User: The target is a DUF2795 domain-containing protein from Cupriavidus.

Target sequence: MTTRTKQDHGTRSQAGEQGGKSGGGEDTGMPNPIELQRALKGVDYPASRDQLLDKAREAGADASITEALEGIPDREYEDPAQVSEAVAHKR

Starting minibinder: MSPEEIIEEAAEIIRRYGSDEEADDFLEAAQIILEKALAGKDYERKIRNLIEFVNDFVEAVLARR

In silico complex, binder last:
């Protein structure tokens, strides 16, 4: 038996399950700008916070990305730089 | 240096020290930021935000080396 249990596609859950930091420390918990933009690829701007979250979840973004997006102000974002700025400030 | 030149130079760095895929992701985002700035509202602020976005992305790529 070749134990091929990872259905060659649709395995995005393994990224979310393995999270890079199990301790929950915030010293390097800021989202990686590369991963953030990857998660928001294809968003139509302007976009609301909820639209960004929907897109990121659809892309299978890591918890660090979705948690950061949940923390930004509930407003319209005109471009990706505004999202990155809001994520960096997290109010 | 013009915003277009800044974006192209950064994309070359990302392609060389990161990947083609990361450079393409970067270009998509940077071009949206530039297009919104050129649409005529808050140009100076949006260009400042573009430069910060560019620097943060490039720094993340280089930090992984």
């Amino acid at each position: 038996m070749t134990t091929r249990t990872k259905q060659d596609h649709g395995t995005r859950s393994q990224a979310g399950e393995q999270g890079g930091k199990s301790g929950g420390g915030e010293d390097t918990g800021m989202p990686n700008p590369i991963e953030l933009q990857r998660a928001l690829k294809g968003v139509d701007y302007p976009a609301s916070r909820d639209q960004l979250l929907d897109k990121a979840r659809e892309a299978g973004a890591d918890a660090s990305i979705t948690e950061a997006l949940e923390g930004i102000p509930d407003r319209e974002y005109e471009d990706p730089a505004q999202v990155s700025e809001a994520v960096a400030h997290k109010r | 240096m013009s915003p277009e030149e800044i974006i192209e130079e950064a994309a070359e760095i990302i392609r060389r020290y990161g990947s083609d895929e990361e450079a393409d992701d970067f270009l998509e985002a940077a071009q949206i930021i530039l297009e919104k700035a050129l649409a005529g509202k808050d140009y100076e602020r949006k260009i400042r935000n573009l430069i910060e976005f560019v620097n943060d992305f490039v720094e993340a790529v280089l930090a992984r080396r």

All structures and effects on binding here come from computation, not from experiment.

What happens with I32Y and F57I in the binder?

Model: They are predicted to impair binding severely. I32 rests against the target's Y45 and P80; tyrosine keeps Y45 and hydrogen-bonds to the V43 backbone, but leaves P80. F57I trades target Q37 for P33. Binder E28, A29 and K36 also lose contacts, suggesting that helix 2 sits less well.

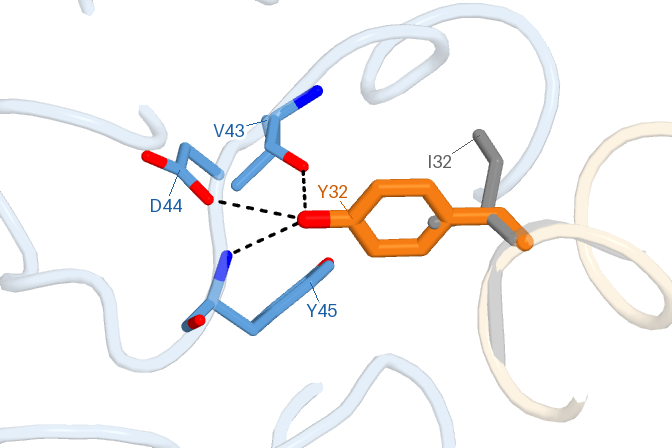
I32Y near target V43 and Y45, with the old binder overlaid on the new pose: old side chain gray, new orange, target residues blue. Only one of the repeated predictions is pictured each time, with dashes for its possible hydrogen bonds; the text counts only contacts that most of the models share.

User: What about D56N and E59N?

Model: This pair is predicted to improve binding and is carried forward. The contacts do not explain why: in helix 3, residue 56 only grazes target P33 before and after, and residue 59 has no stable partner. Removing two negative charges may suit a site bearing the target's acidic E78, D79 and E85.

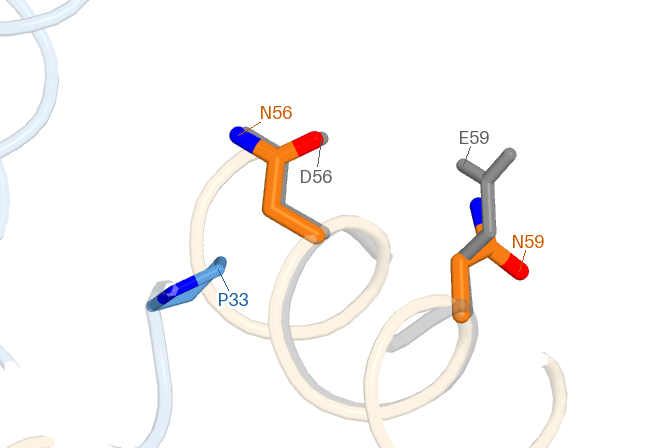
D56N and E59N, shown with target P33.

User: And adding N49A and E52R?

Model: Binding is predicted to improve, so both join the best design so far. E52 has no lasting contact, whereas arginine forms a salt bridge with target E85. Residue 49 stays marginal, brushing target A81. The new charge pair plausibly helps, although binder E21 loses its bridge to target R38 and neither mutation is tested alone.

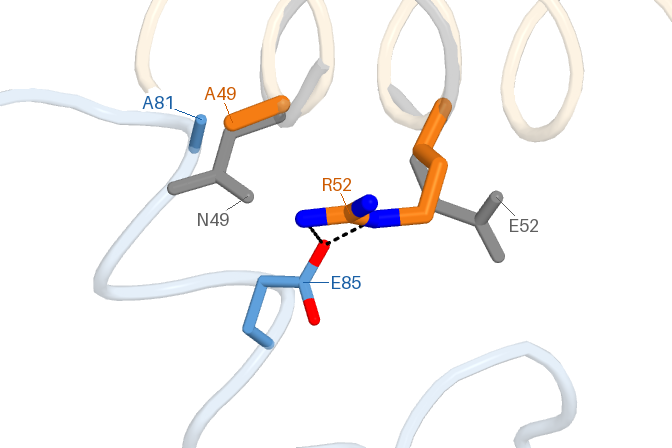
N49A and E52R beside target A81 and E85.

User: What do K36R and K46R do?

Model: They leave predicted binding about the same and are not kept. At 46, arginine bridges to target D79 as well as E78. At 36, it gives up lysine's packing and backbone hydrogen bond with target Y45. The gain and loss may cancel.

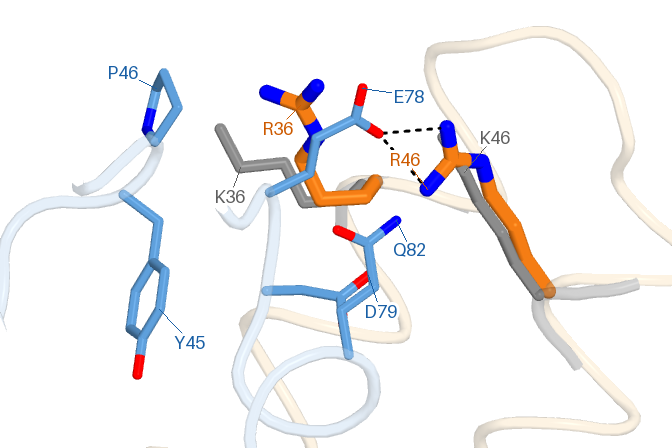
K36R and K46R with target Y45, P46, E78 and D79.

User: How does F57M with R64M fare?

Model: It is predicted to impair binding greatly. F57 spans the target's P33, I34 and Q37, but methionine misses Q37, and binder A60 and V61 come away from target I34. Residue 64 is peripheral either way. A flexible chain may support this patch less well than a rigid ring.

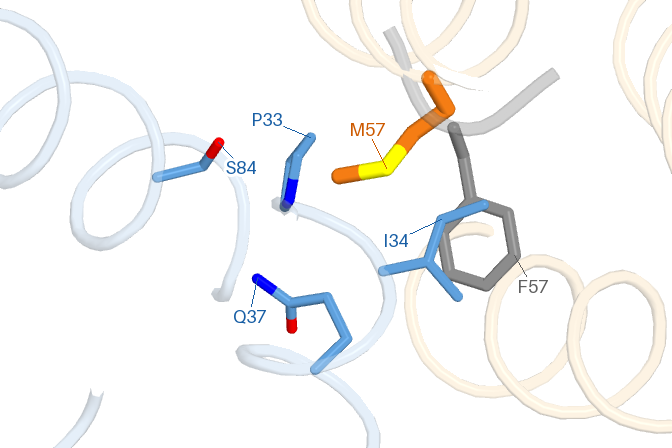
F57M beside target P33, I34 and Q37.

User: What about E28S and I33Y?

Model: These are predicted to impair binding sharply. Short, neutral serine loses E28's salt bridge to target K41 and its hydrogen bond to the G42 backbone. I33 fits against target D79, P80 and A81, whereas tyrosine retains only A81. Binder K46 also loses its bridge to target E78. Either mutation could be responsible.

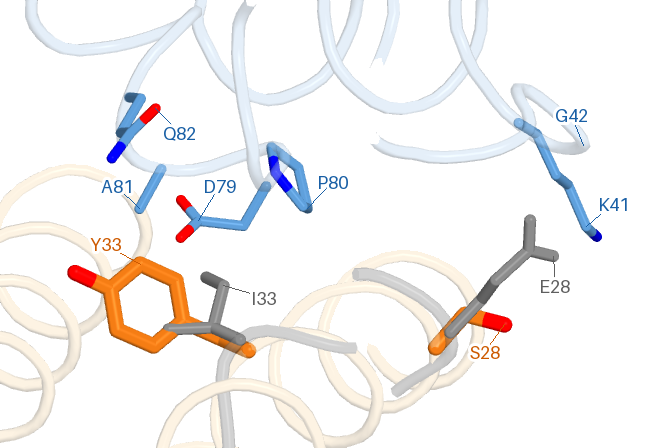
E28S and I33Y with target K41, G42, D79, P80 and A81.

User: And N56Y with A60I?

Model: The variant is predicted to impair binding strongly. Tyrosine turns a glancing contact with target P33 into packing, and isoleucine adds target N32 to alanine's P33 and I34. However, binder F57 loses target Q37, so the added bulk may displace an existing fit.

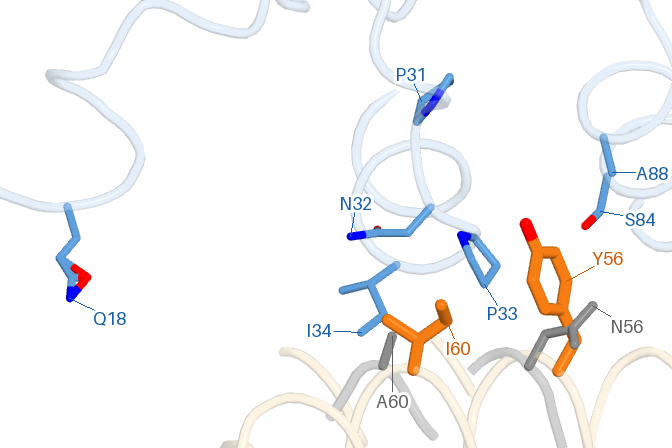
N56Y and A60I near target N32, P33, I34 and S84.

User: What comes of A29Y and A60M?

Model: They are predicted to impair binding severely. Both alanines sit close against the target, A29 at Q37 and P80, and A60 at P33 and I34. The variant cannot be placed reliably, so its contacts are unknown, but crowding is a reasonable guess.

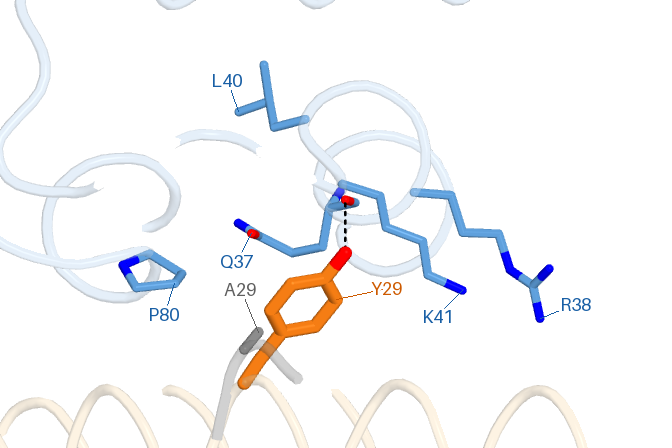
A29Y with target Q37, K41 and P80.

User: How about D24F and A29V?

Model: Predicted binding is greatly impaired. D24 skims target K41, and phenylalanine finds no stable partner. Valine keeps A29's contacts with target Q37 and P80, yet binder D25, E28 and I32 lose contacts with target R38, G42 and Y45, respectively. Even a small branched side chain may prop helix 2 away.

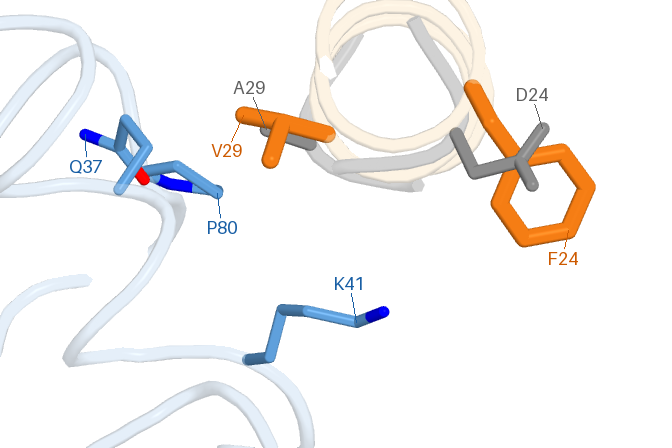
D24F and A29V near target Q37, K41 and P80.

User: What is the effect of A29K and N56F?

Model: The pair is predicted to impair binding heavily. Unlike alanine, lysine hydrogen-bonds to target Q37, and phenylalanine lies more fully on target P33 than asparagine does. Meanwhile, binder D25, E28 and K36 lose contacts with target R38, G42 and Y45. The local gains seem to cost the broader fit.

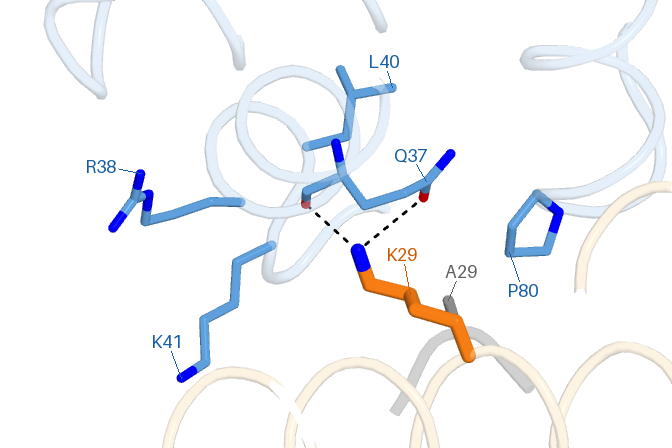
A29K beside target Q37, R38 and P80.

User: And D25I with K41R in the binder?

Model: This variant is predicted to improve binding and becomes the best design so far. Isoleucine gives up aspartate's salt bridge to the target's K41 but lies against both Q37 and R38, whose carbon stems can accept nonpolar packing. Binder E21 regains target R38, and target Q37 now meets binder F53 instead of A29. The binder's R41 sits in a loop without a steady partner, so D25I is the likelier contributor, though it is not isolated.

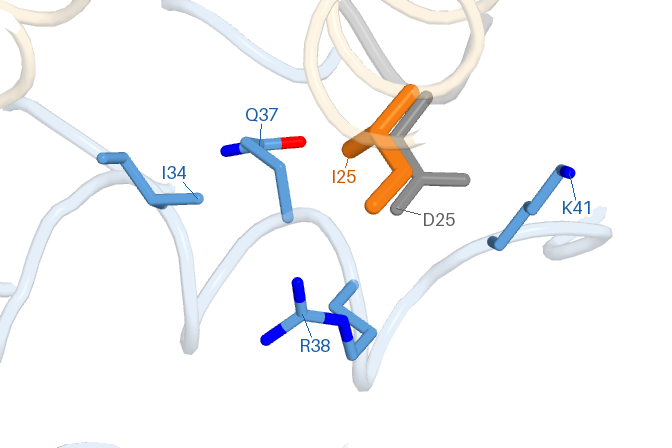
D25I with target I34, Q37, R38 and K41.

User: What about I33R and F57G?

Model: They are predicted to impair binding drastically. No dependable arrangement of the complex emerges, so only the old contacts offer clues. Arginine puts a long, charged chain where I33 meets target D79, P80 and A81. Glycine removes the ring covering target I34 and Q37 and may destabilize helix 3.

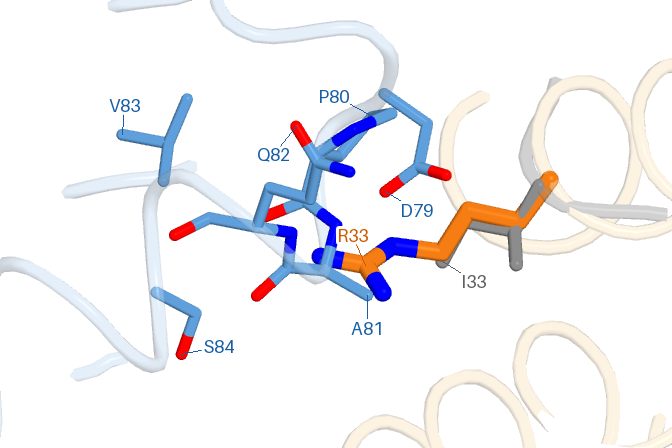
I33R overlaid on the earlier design's pose, with target D79, P80 and A81.

User: How do A29I and V61L compare with the best design so far?

Model: They are predicted to impair binding by a wide margin. Isoleucine adds target Q37 to alanine's P80 contact, and leucine stays on target I34. But binder I32, I33 and N56 lose their packing against target Y45, D79 and P33, respectively, again suggesting little spare room at 29.

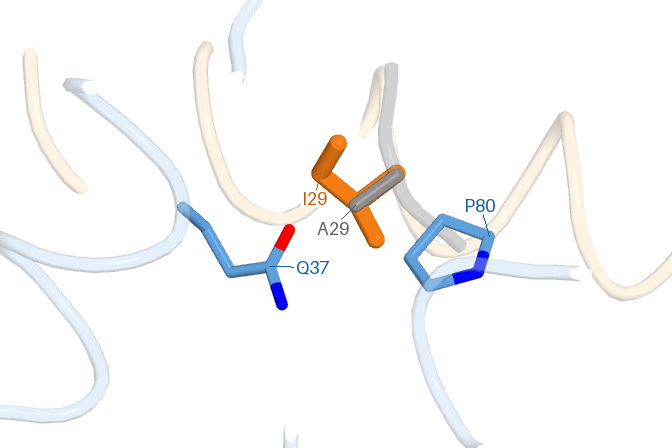
A29I beside target Q37 and P80.

User: What happens with E28Q and F57Y?

Model: Predicted binding is essentially unchanged, and neither is kept. Tyrosine preserves phenylalanine's contacts with target I34 and Q37, consistent with the ring being what matters. Glutamine loses E28's salt bridge to target K41, but binder D24 forms one instead, perhaps compensating.

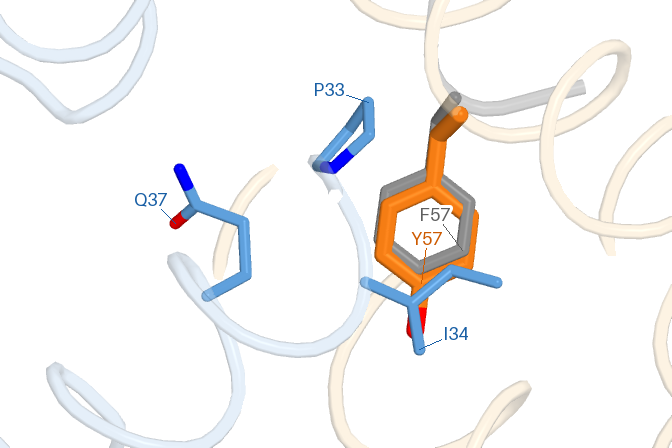
F57Y with target P33, I34 and Q37.

User: And I25E with N56Q?

Model: This combination is predicted to impair binding strongly. Glutamate gains a salt bridge to target R38 but loses isoleucine's packing against Q37. In the best design so far, N56 rests on target P33 and hydrogen-bonds to S84; the longer glutamine only brushes them. The new charge pair apparently cannot cover these losses.

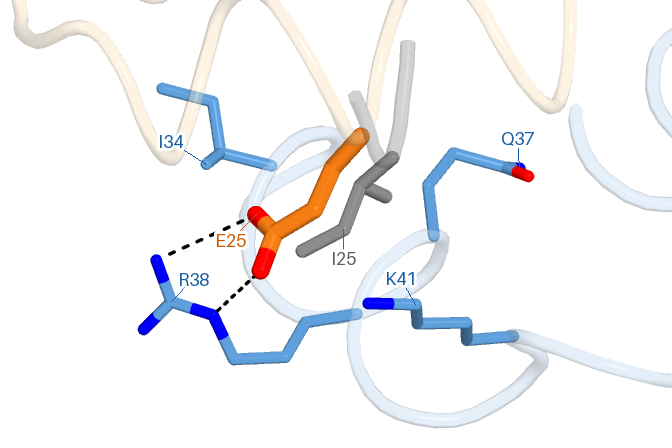
I25E near target Q37 and R38.

User: What about I25Q and V61T?

Model: Binding is predicted to be much impaired. Glutamine keeps isoleucine's contact with target R38 but not Q37. Threonine resembles valine in shape, yet carries a hydroxyl and hardly meets target I34, which V61 covers. Both positions may prefer nonpolar surfaces.

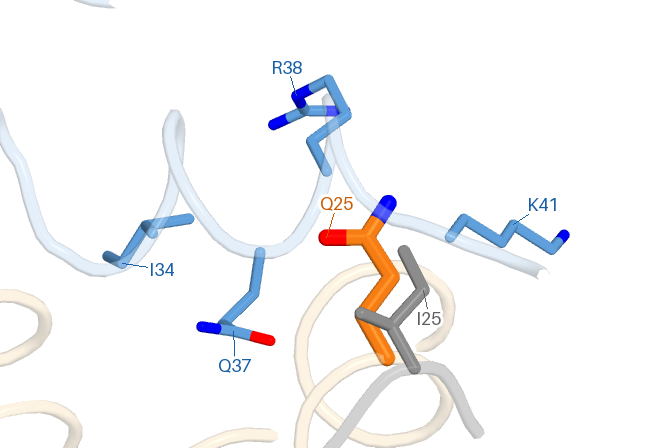
I25Q with target I34, Q37 and R38.

User: What do A29V and F53Y do?

Model: They are predicted to impair binding severely. F53 lies across target Q37, P80 and A81, while tyrosine keeps only Q37, perhaps because its hydroxyl fits poorly. Valine adds a Q37 contact, but binder I33 and N56 lose packing against target D79 and P33. A29V appears in another unfavorable variant, so F53Y cannot be singled out.

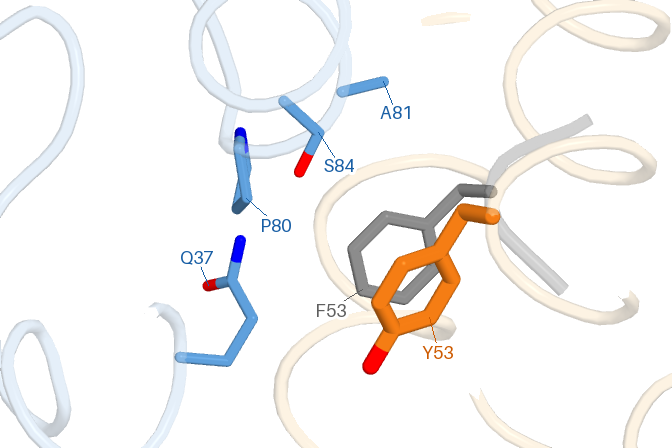
F53Y beside target Q37, P80, A81 and S84.

User: How about E21D and N56W?

Model: The variant is predicted to impair binding greatly. Aspartate retains E21's salt bridge to target R38. Tryptophan spreads over target P33, L36 and S84 but loses asparagine's hydrogen bond to S84. A compact polar group may suit this spot better than extra surface.

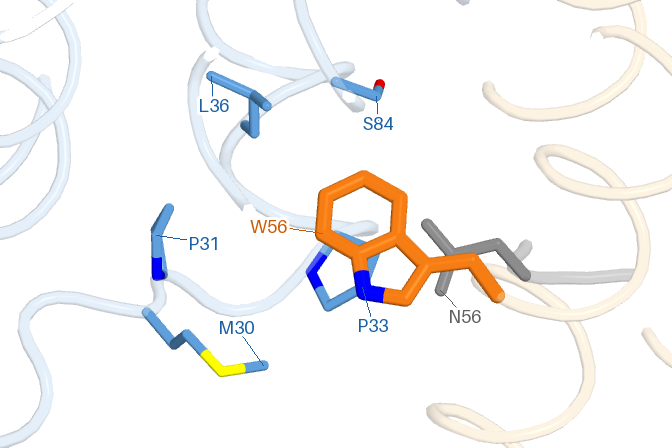
N56W near target P33, L36 and S84.

User: And F57I with A60L?

Model: These are predicted to impair binding and are not kept. Isoleucine again exchanges the ring's contact with target Q37 for P33. Leucine keeps alanine's partners, target P33 and I34, but binder N56 and V61 stop packing against them, possibly because of its bulk.

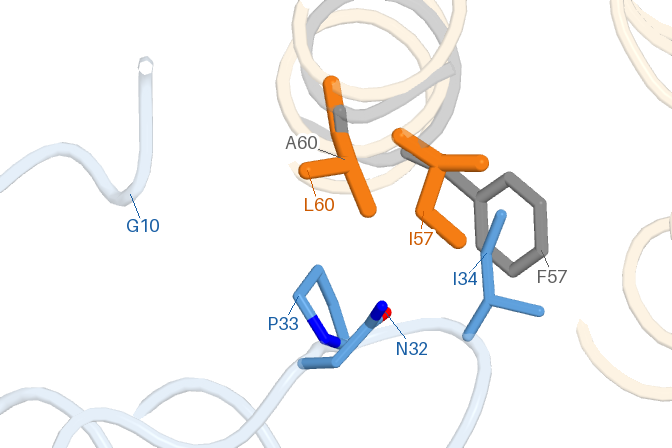
F57I and A60L near target P33 and I34, with the old binder overlaid on the new pose.

User: Which design is best overall, and what does this target want from a binder?

Model: The best carries D25I, K41R, N49A, E52R, D56N and E59N, which together are predicted to improve binding greatly over the start.

Final sequence: MSPEEIIEEAAEIIRRYGSDEEADIFLEAAQIILEKALAGRDYERKIRALIRFVNNFVNAVLARR

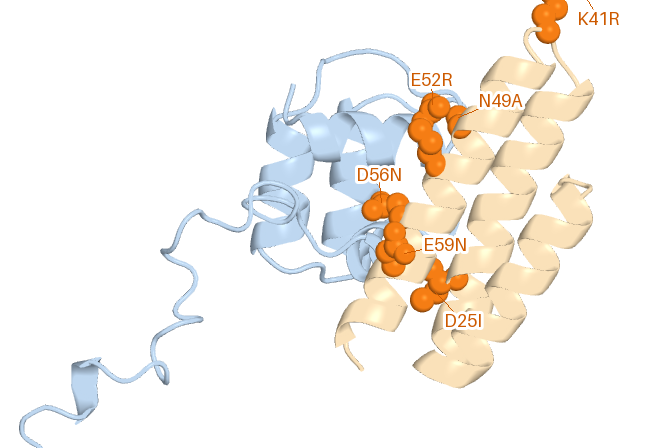
The final complex, with the target pale blue, the binder pale orange and side chains that differ from the start as orange spheres.

The predictions favor a closely fitted nonpolar face across two binder helices. On helix 2, I25 covers target Q37 and R38, A29 meets P80, I32 covers Y45 and P80, and I33 spans D79 to A81. On helix 3, F53 covers target Q37, P80 and A81, and an aromatic ring at 57, either phenylalanine or tyrosine, covers target I34 and Q37. The binder's small A60 and nonpolar V61 complete the patch around target I34.

Around that face, they favor matched polar partners: binder E21 with target R38, a binder acid such as E28 near target K41, binder K36 at the target's Y45 backbone, binder K46 and R52 with target E78 and E85, and the binder's compact, neutral N56 with target S84.

They disfavor enlarging the binder's A29, N56 or A60, losing the ring at 57, putting tyrosine or arginine at 33, and making 25 or 61 polar. Because the mutations come in pairs, these preferences are inferences, best supported where several variants agree. Repeatedly, a larger side chain gains a contact while its neighbors lose theirs, so the predictions favor preserving the fit of the whole face.